# Shaping a minibinder for a Spy/CpxP family chaperone

The target, a Spy/CpxP family protein refolding chaperone from Hyphomicrobiales: MTRRFPAAAILSFALLAGAHADAQTAQTTAAGGRGARMIERLCGAMKPAQAWGRYAERLTDRLNLDQKQKDLLRAWQEARVKAREDSRTAQCSPKPDLATFKGRLDWRQKRLEAQLASFKATRAPLEAFYAGLSDQQKASWDAFRERRGDRRRYRRGD

The starting binder, 68 residues long: PYDFPPEALKRYMREYMAALGISPAAAEEVIDEVEDEAEDEAEDRGEPITREEFEELFYFYLDFPPEV

Here is the predicted structure of the unmutated complex.
């Protein structure tokens, strides 16, 4: 049970460690051209994610969720959407200036802060959703994640 | 599960994320999550994932933390 939740959390911690290692190299090579266009795209418009509906629908069907469990899933997905909107606002008001060294540092700091804030804001709804699952549903969740892990290993040639 | 060659697009996505200051480890997690969702969707609907759908998933997971 805990292995499946901590796997995502463990990857989030690896993100933070990796970001520290790469910061100055990426700043030197990302001198503004591609980065500036990418920031404009990231900050311009948030595409409504059809994936939210499809993900919720798939999870509902695969786990045979009852109505209370679907309400918990909805609360979690709503928290994720809000966290994304807050993160974009925090990172894009003001938009970072990737043409300057300070602007690149400011961007990296804001992105790390936004990721942590998103995790903090979405953790409780996720834990509530998972806690609302039966033992059989938790086992099914684990099996789906194991199958995803098997497919990842196959894609990588492991 | 794809109607396009995904390796070239994934290479572009890695370069895109590196330009945004995302570590290689974080970038691989984003790509893994995109591929997981794409393969689930292709299996569920019985049709391959298009390049446009893959890109939509990428921008979705780029902006949202991976799910557990």
């Amino acid at each position: 049970m805990t292995r499946r939740f901590p796997a995502a959390a463990i990857l989030s911690f690896a993100l933070l460690a990796g970001a520290h290692a790469d910061a100055q190299t990426a700043q030197t090579t990302a001198a503004g051209g591609r980065g500036a266009r990418m920031i404009e795209r990231l900050c311009g418009a948030m595409k409504p994610a059809q994936a939210w509906g499809r993900y919720a629908e798939r999870l509902t069907d695969r786990l045979n969720l009852d109505q209370k469990q679907k309400d918990l899933l909805r609360a979690w997905q709503e928290a994720r959407v809000k966290a994304r909107e807050d993160s974009r606002t925090a990172q894009c008001s003001p938009k970072p200036d990737l043409a300057t060294f300070k602007g690149r540092l400011d961007w990296r700091q804001k992105r790390l802060e936004a990721q942590l804030a998103s995790f903090k804001a979405t953790r409780a709804p996720l834990e509530a959703f998972y806690a609302g699952l039966s033992d059989q549903q938790k086992a099914s969740w684990d099996a789906f994640r194991e199958r995803r892990g098997d497919r990842r290993r196959y894609r990588r040639g492991d | 599960p794809y109607d396009f060659p995904p390796e070239a697009l994934k290479r572009y996505m890695r370069e895109y994320m590196a330009a945004l200051g995302i570590s290689p480890a974080a970038a691989e997690e984003v790509i893994d999550e995109v591929e997981d969702e794409a393969e689930d969707e292709a299996e569920d609907r019985g049709e391959p994932i298009t390049r446009e759908e893959f890109e939509e998933l990428f921008y979705f997971y780029l902006d949202f933390p991976p799910e557990v």

The site is rich in arginine. The binder's acidic second helix faces target Arg54, Arg58, Arg62 and a stretch from Arg147 to Arg156. Its first helix rests on target Met38, while its third helix and tail run past target Arg41, Trp52 and Arg80. All structures and binding effects here are computed, not measured.

## The acidic helix and its neighbours

Problem: Is the D44Q, E56Q mutant predicted to bind more strongly than the starting design?

Solution: No, about equally, so neither replacement is kept. Binder Asp44 forms salt bridges with target Arg58 and Arg62, whereas neutral Gln44 only lies against Arg58. Binder position 56 goes from grazing target Gln50 to resting on Ala49. The pose shifts, and new contacts elsewhere may offset the lost charge pairs.

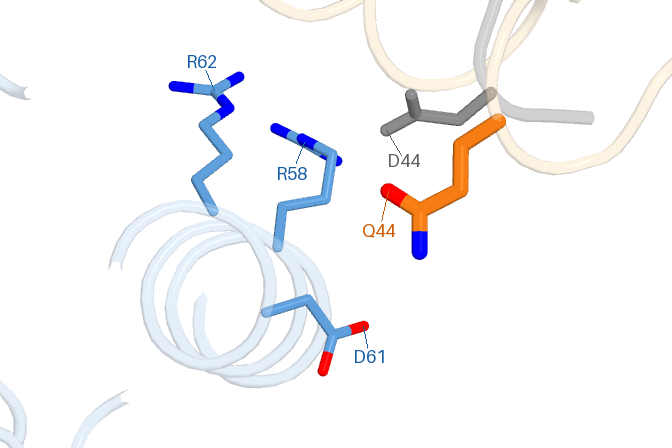
D44Q near target Arg58, Asp61 and Arg62, with the old side chain gray, the new one orange and target residues blue. Here and below, any dashes link polar atoms that lie close in one sampled model; a bond that most other predictions lack is treated as absent in the text.

Problem: Is the E43R mutant worth pursuing for binding?

Solution: Not for binding, which is predicted to stay about the same. Binder Glu43 pairs with target Arg147 and Arg151; Arg43 instead puts a positive charge near Arg151, and the pose shifts. Tolerance of a charge reversal suggests that these bridges contribute little. Glu43 stays.

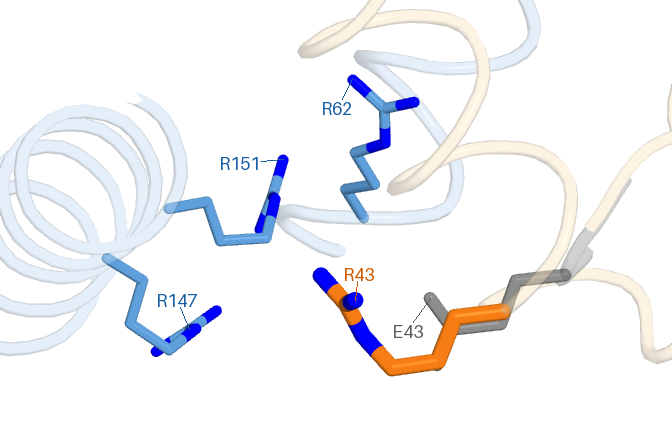
E43R with target Arg62, Arg147 and Arg151.

Problem: Good or bad for binding: P24A with Y59Q?

Solution: Neither, by prediction, and both are set aside. Binder position 24 has no lasting target contact either way. Binder Tyr59 lies against target Arg41 and hydrogen-bonds to it, while Gln59 merely brushes Leu42 and Arg84 in a shifted pose. The tyrosine seems dispensable.

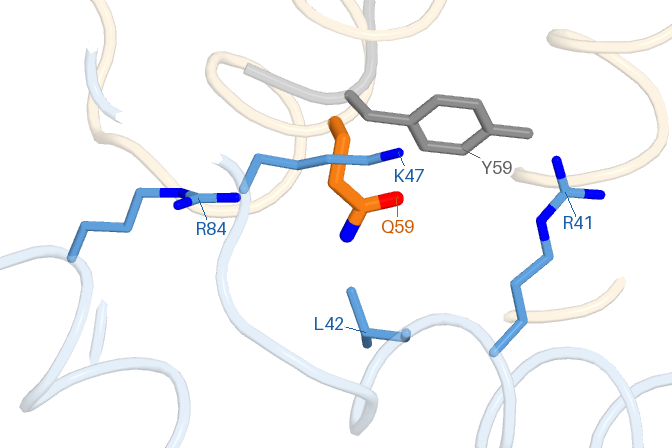
Y59Q with target Arg41, Leu42, Lys47 and Arg84.

Problem: Is the D40E, E53N mutant a weaker or stronger partner for the target?

Solution: Apparently neither in the model, so the starting design remains the running best. Binder Asp40 bridges to target Arg62, Arg148 and Arg151. The longer Glu40 keeps the charge and swaps Arg151 for Arg58. Binder Asn53 hydrogen-bonds to target Arg54, which Glu53 hardly reaches, but the pose shifts and salt bridges elsewhere lapse.

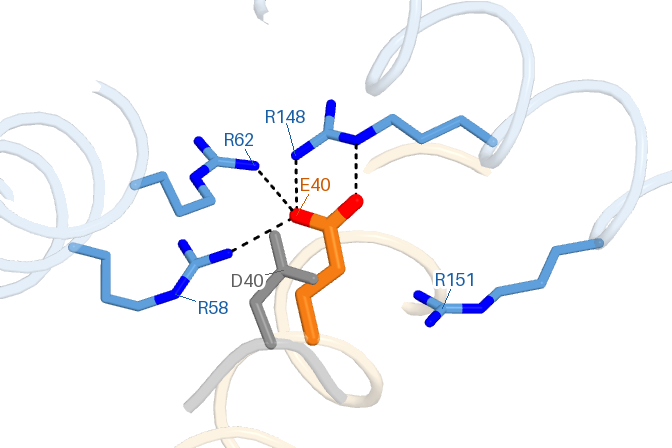
D40E with target Arg58, Arg62, Arg148 and Arg151.

Problem: Should I expect E29W with D32W to leave binding intact, or change it?

Solution: Expect a large change for the worse; both are discarded. Binder Glu29 pairs with target Arg152, and Asp32 with Arg152, Arg155 and Arg156. With the tryptophans, the binder cannot be placed reliably, so their contacts are unknown. Trading acids for bulky rings probably disrupts this charged patch, though either replacement could be responsible.

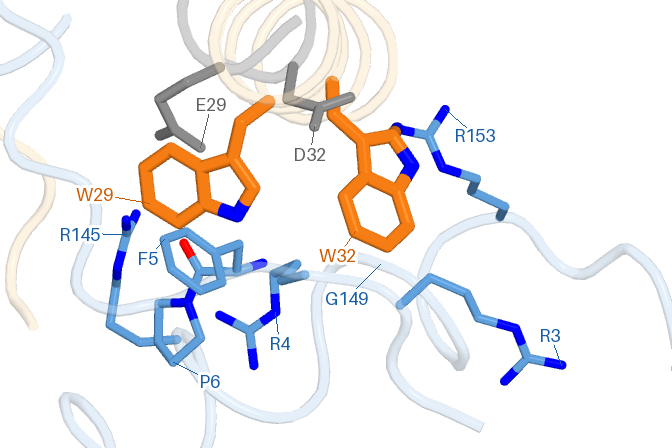
D32W and E29W with target residues including Arg145, Gly149 and Arg153.

## Around target Met38 and Arg41

Problem: Is the Y16D mutant a stronger binder than the running best?

Solution: Yes, it is predicted to be stronger and becomes the running best. Binder Tyr16 rests on target Met38. Asp16 keeps that contact and adds a salt bridge to target Arg34, while a shift in pose brings binder Leu20 against target Ile39. The charge pair, the new seating or both could explain the gain.

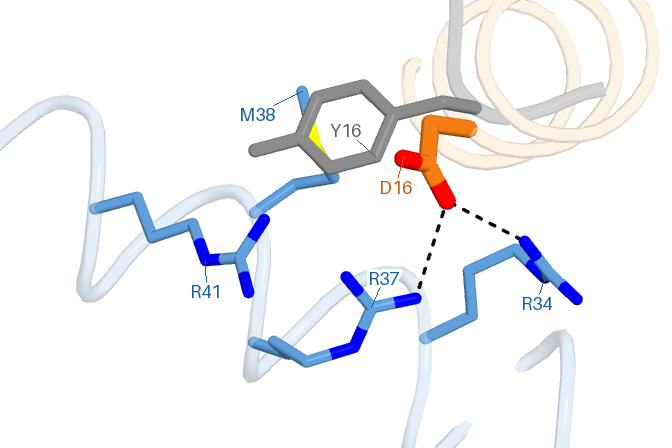
Y16D with target Arg34, Arg37, Met38 and Arg41.

Problem: Is the Y59D, F60M mutant worth pursuing for binding?

Solution: Yes, it is predicted to bind better, and both replacements carry forward. Binder Asp59 trades tyrosine's contacts with target Met38 and Arg41 for salt bridges to Arg41 and Lys47, a natural fit for an acid. Flexible Met60 lies against target Ala51 and Trp52, where Phe60 meets Trp52 and Arg84. This mutant cannot divide the credit between them.

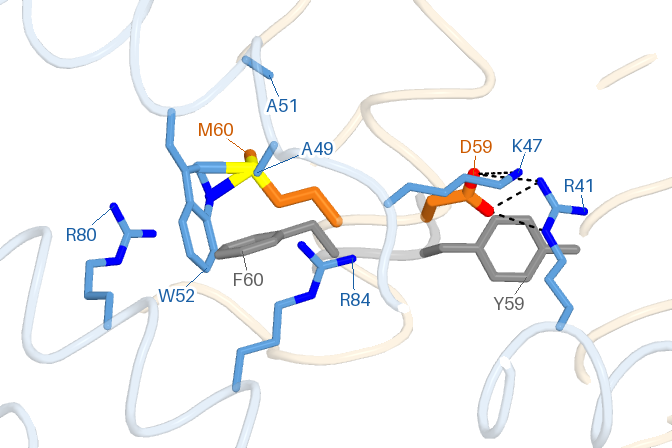
Y59D and F60M with target residues including Arg41, Lys47, Ala51 and Trp52.

Problem: Good or bad for binding: D16F with E35L?

Solution: Neither good nor bad in the prediction, so the running best stands. Binder Phe16 gives up the bridge to target Arg34 and lies against Met38 and Arg41. Binder Leu35 still touches target Arg155 but lacks the salt bridge of Glu35. Both replacements may be neutral, or their effects may cancel.

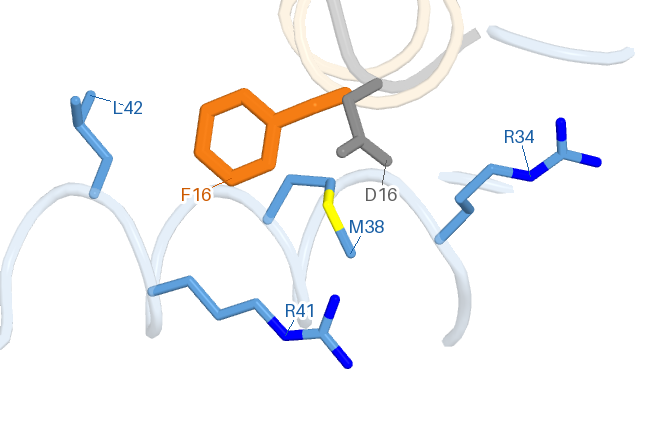
D16F with target Arg34, Met38, Arg41 and Leu42.

## Target Arg155 and the first helix

Problem: Is the E35R, E39Y mutant a weaker or stronger partner for the target?

Solution: Weaker, the model suggests, and it is dropped. Binder Glu35 and Glu39 both pair with target Arg155, and Glu39 also with Arg151. Arg35 sets like charge beside Arg155, while Tyr39 only leans on Arg151. Binder Asp32 also loses its bridge to target Arg152. This patch seems to need its negative partners.

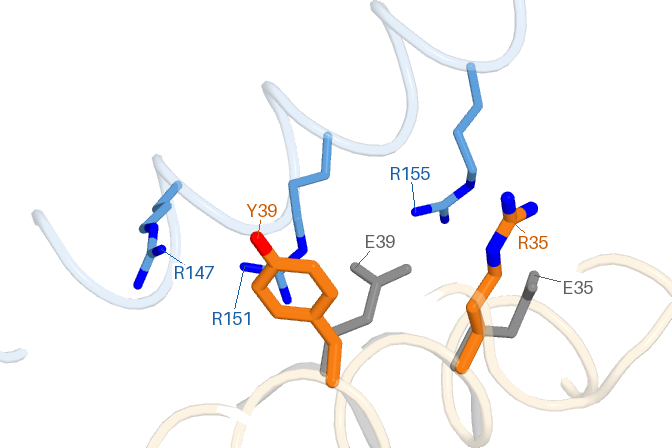
E39Y and E35R with target Arg147, Arg151 and Arg155.

Problem: Should I expect L20F with E39R to leave binding intact, or change it?

Solution: Expect it to weaken; neither replacement is kept. Binder Leu20 touches target Met38, Ile39 and Leu42, with a backbone hydrogen bond to Trp107. In a shifted pose, the larger Phe20 reaches target Leu98 but loses that bond and Leu42. Binder Arg39 replaces the bridges to target Arg151 and Arg155 with like charge near Arg155. Repulsion is a plausible cause, but the ring may share the blame.

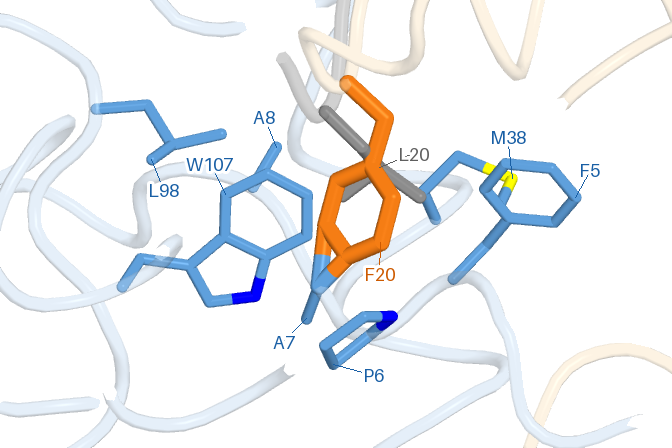
L20F with target residues including Met38, Leu98 and Trp107.

## The first and third helices and the tail

Problem: Is the D16Y, D59Y mutant a stronger binder than the running best?

Solution: No, it is predicted to be weaker, and both aspartates stay. Binder Tyr16 rests on target Met38 and hydrogen-bonds to its backbone, but the bridge to Arg34 is gone. Binder Tyr59 touches target Met46 instead of pairing with Arg41 and Lys47. The pose shifts, and the rings apparently fail to make up for the lost charges.

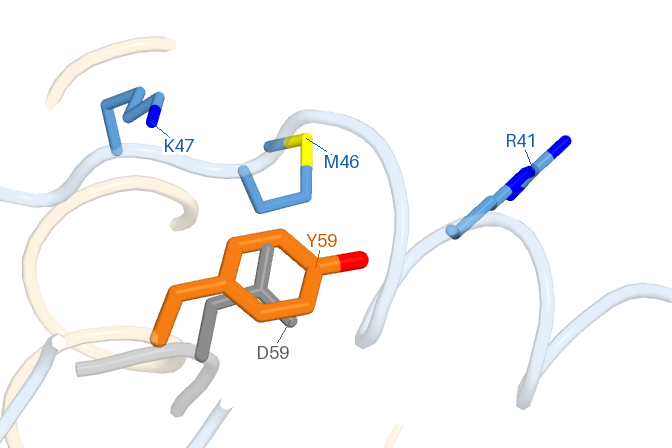
D59Y with target Arg41, Met46 and Lys47.

Problem: Is the D16F, F64G mutant worth pursuing for binding?

Solution: Yes, predicted binding improves, making this the running best. Binder Phe16 exchanges the bridge to target Arg34 for a broad, largely nonpolar contact with Met38, Arg41, Leu42 and Met46. Binder Phe64 lies among target Trp52, Arg80, Ala83, Arg84 and Ser118, whereas Gly64 only skims Arg80. Glycine may let the tail settle differently. Since D16F brings no gain alongside E35L, the ring cannot be credited alone.

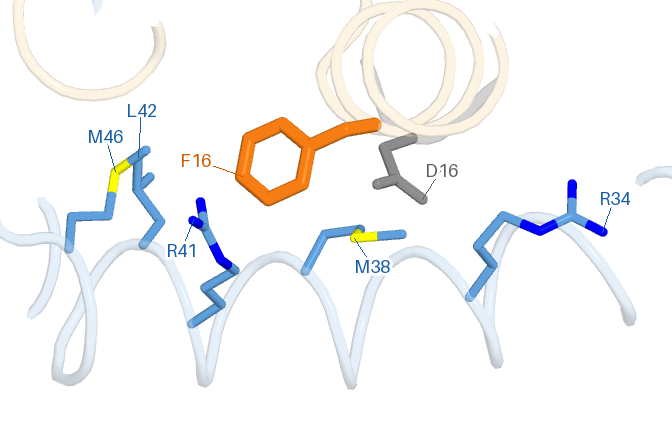
D16F with target Arg34, Met38, Arg41, Leu42 and Met46.

Problem: Good or bad for binding: E53S with V68L?

Solution: Good, by prediction, and both join the running best. Binder Ser53 keeps the backbone hydrogen bond to target Arg54 but loses the packing of Glu53. Binder Val68 scarcely meets target Arg80 and Phe119, whereas Leu68 nestles among Trp76, Phe129, Tyr130 and Trp141, its backbone hydrogen-bonded to Tyr55 and Trp141. Filling this aromatic pocket is the likelier explanation, although neither replacement is tested alone.

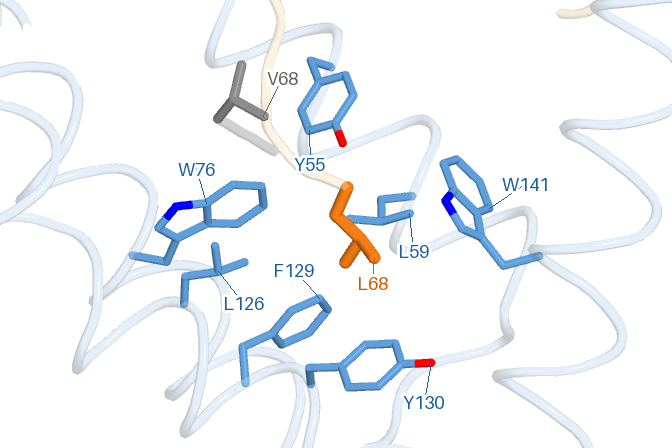
V68L, with the old binder laid onto the new pose, among target residues including Trp76, Phe129, Tyr130 and Trp141.

## Charged contacts along the binder

Problem: Is the E37P, E41D mutant a weaker or stronger partner for the target?

Solution: Much weaker, the model indicates, and it is discarded. Binder Glu37 lies against target Tyr55 and bridges to Arg58 and Arg148; Pro37 hardly reaches those arginines. Binder Asp41 keeps the bridges of Glu41 to target Arg54 and Arg58 but packs less. Proline is the main suspect, since it removes a charge and tends to kink helices.

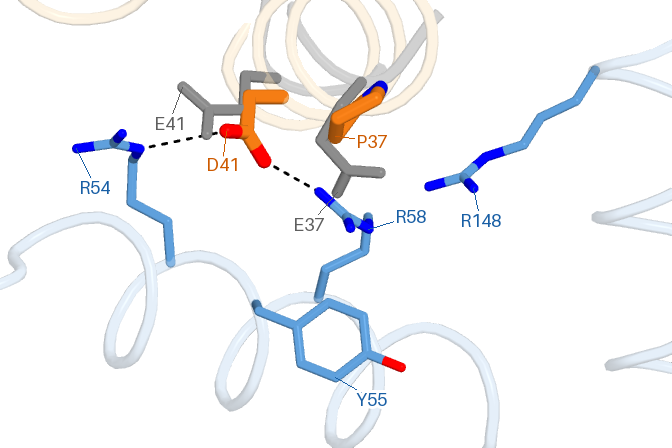
E41D and E37P with target Arg54, Tyr55, Arg58 and Arg148.

Problem: Should I expect E33D with E67H to leave binding intact, or change it?

Solution: Expect a change for the worse, so both glutamates stay. Binder Asp33 preserves the bridge to target Arg152. Binder Glu67 pairs with target Arg80 and touches Leu126, while His67 gives up both to rest on Trp141. The contacts point to the tail's lost acid, without clearing the shorter Asp33.

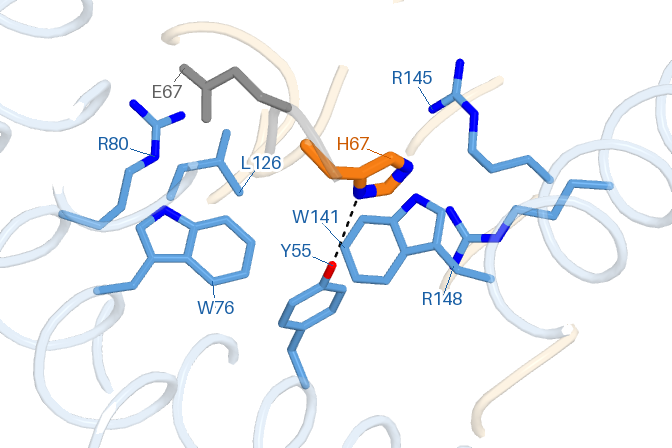
E67H with target residues including Arg80, Leu126 and Trp141.

Problem: Is the D59Y mutant a stronger binder than the running best?

Solution: No, its predicted binding is weaker, and Asp59 stays. Binder Asp59 bridges to target Arg41, tucks against Met46, Lys47 and Pro48, and hydrogen-bonds to the Lys47 backbone. Tyr59 offers just a hydrogen bond to Arg41 and contact with Ala45. This single replacement suggests that a small acid suits the spot better than a large ring.

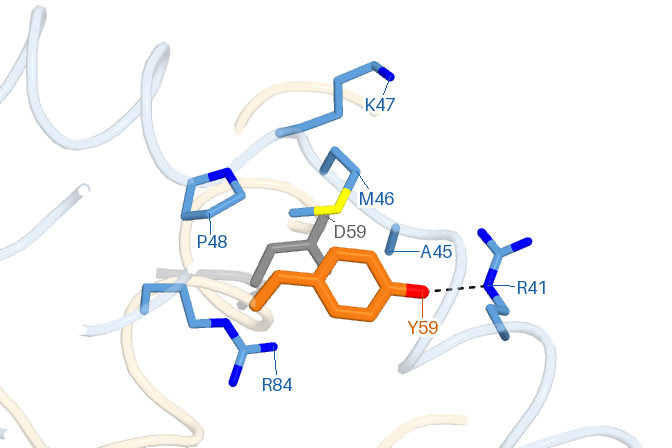
D59Y with target Arg41, Ala45, Met46, Lys47, Pro48 and Arg84.

## What this target wants

The best design overall carries Y16F, E53S, Y59D, F60M, F64G and V68L. It is predicted to bind far better than the start, with a confidently modelled interface.

Its sequence: PYDFPPEALKRYMREFMAALGISPAAAEEVIDEVEDEAEDEAEDRGEPITRESFEELFDMYLDGPPEL

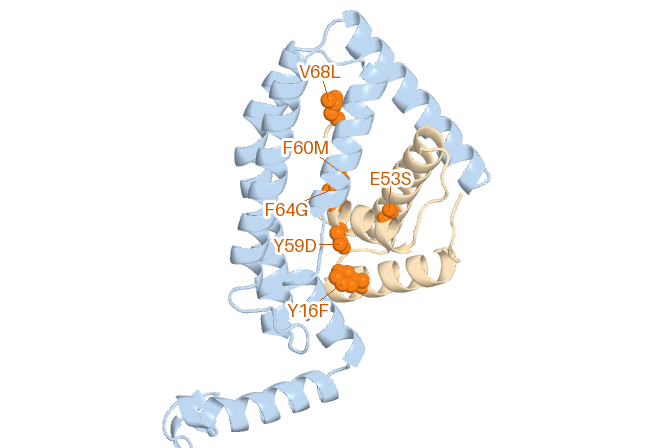
The final complex, with the target pale blue, the binder pale orange and side chains that differ from the start as orange spheres.

The predictions favor an unbroken, acidic second helix. Binder Glu29, Asp32, Glu35, Asp36 and Glu39 serve target Arg151 to Arg156, while Glu37 and Glu41 serve Arg54, Arg58 and Arg148. Binder positions 43 and 44 are more forgiving. Elsewhere, the model prefers aspartate at binder position 59, facing target Arg41, and glutamate at 67, facing Arg80.

Nonpolar side chains complete the favored interface: binder Phe16 and Leu20 near target Leu42, Met60 against Trp52, and Leu68 in the aromatic pocket, with Gly64 in the tail. Each of these is tested only alongside another replacement, and binder position 16 also does well with aspartate.

The predictions argue against tyrosine at binder position 59 and, from paired replacements, against tryptophans at 29 and 32, proline at 37, histidine at 67 and positive charge facing target Arg155.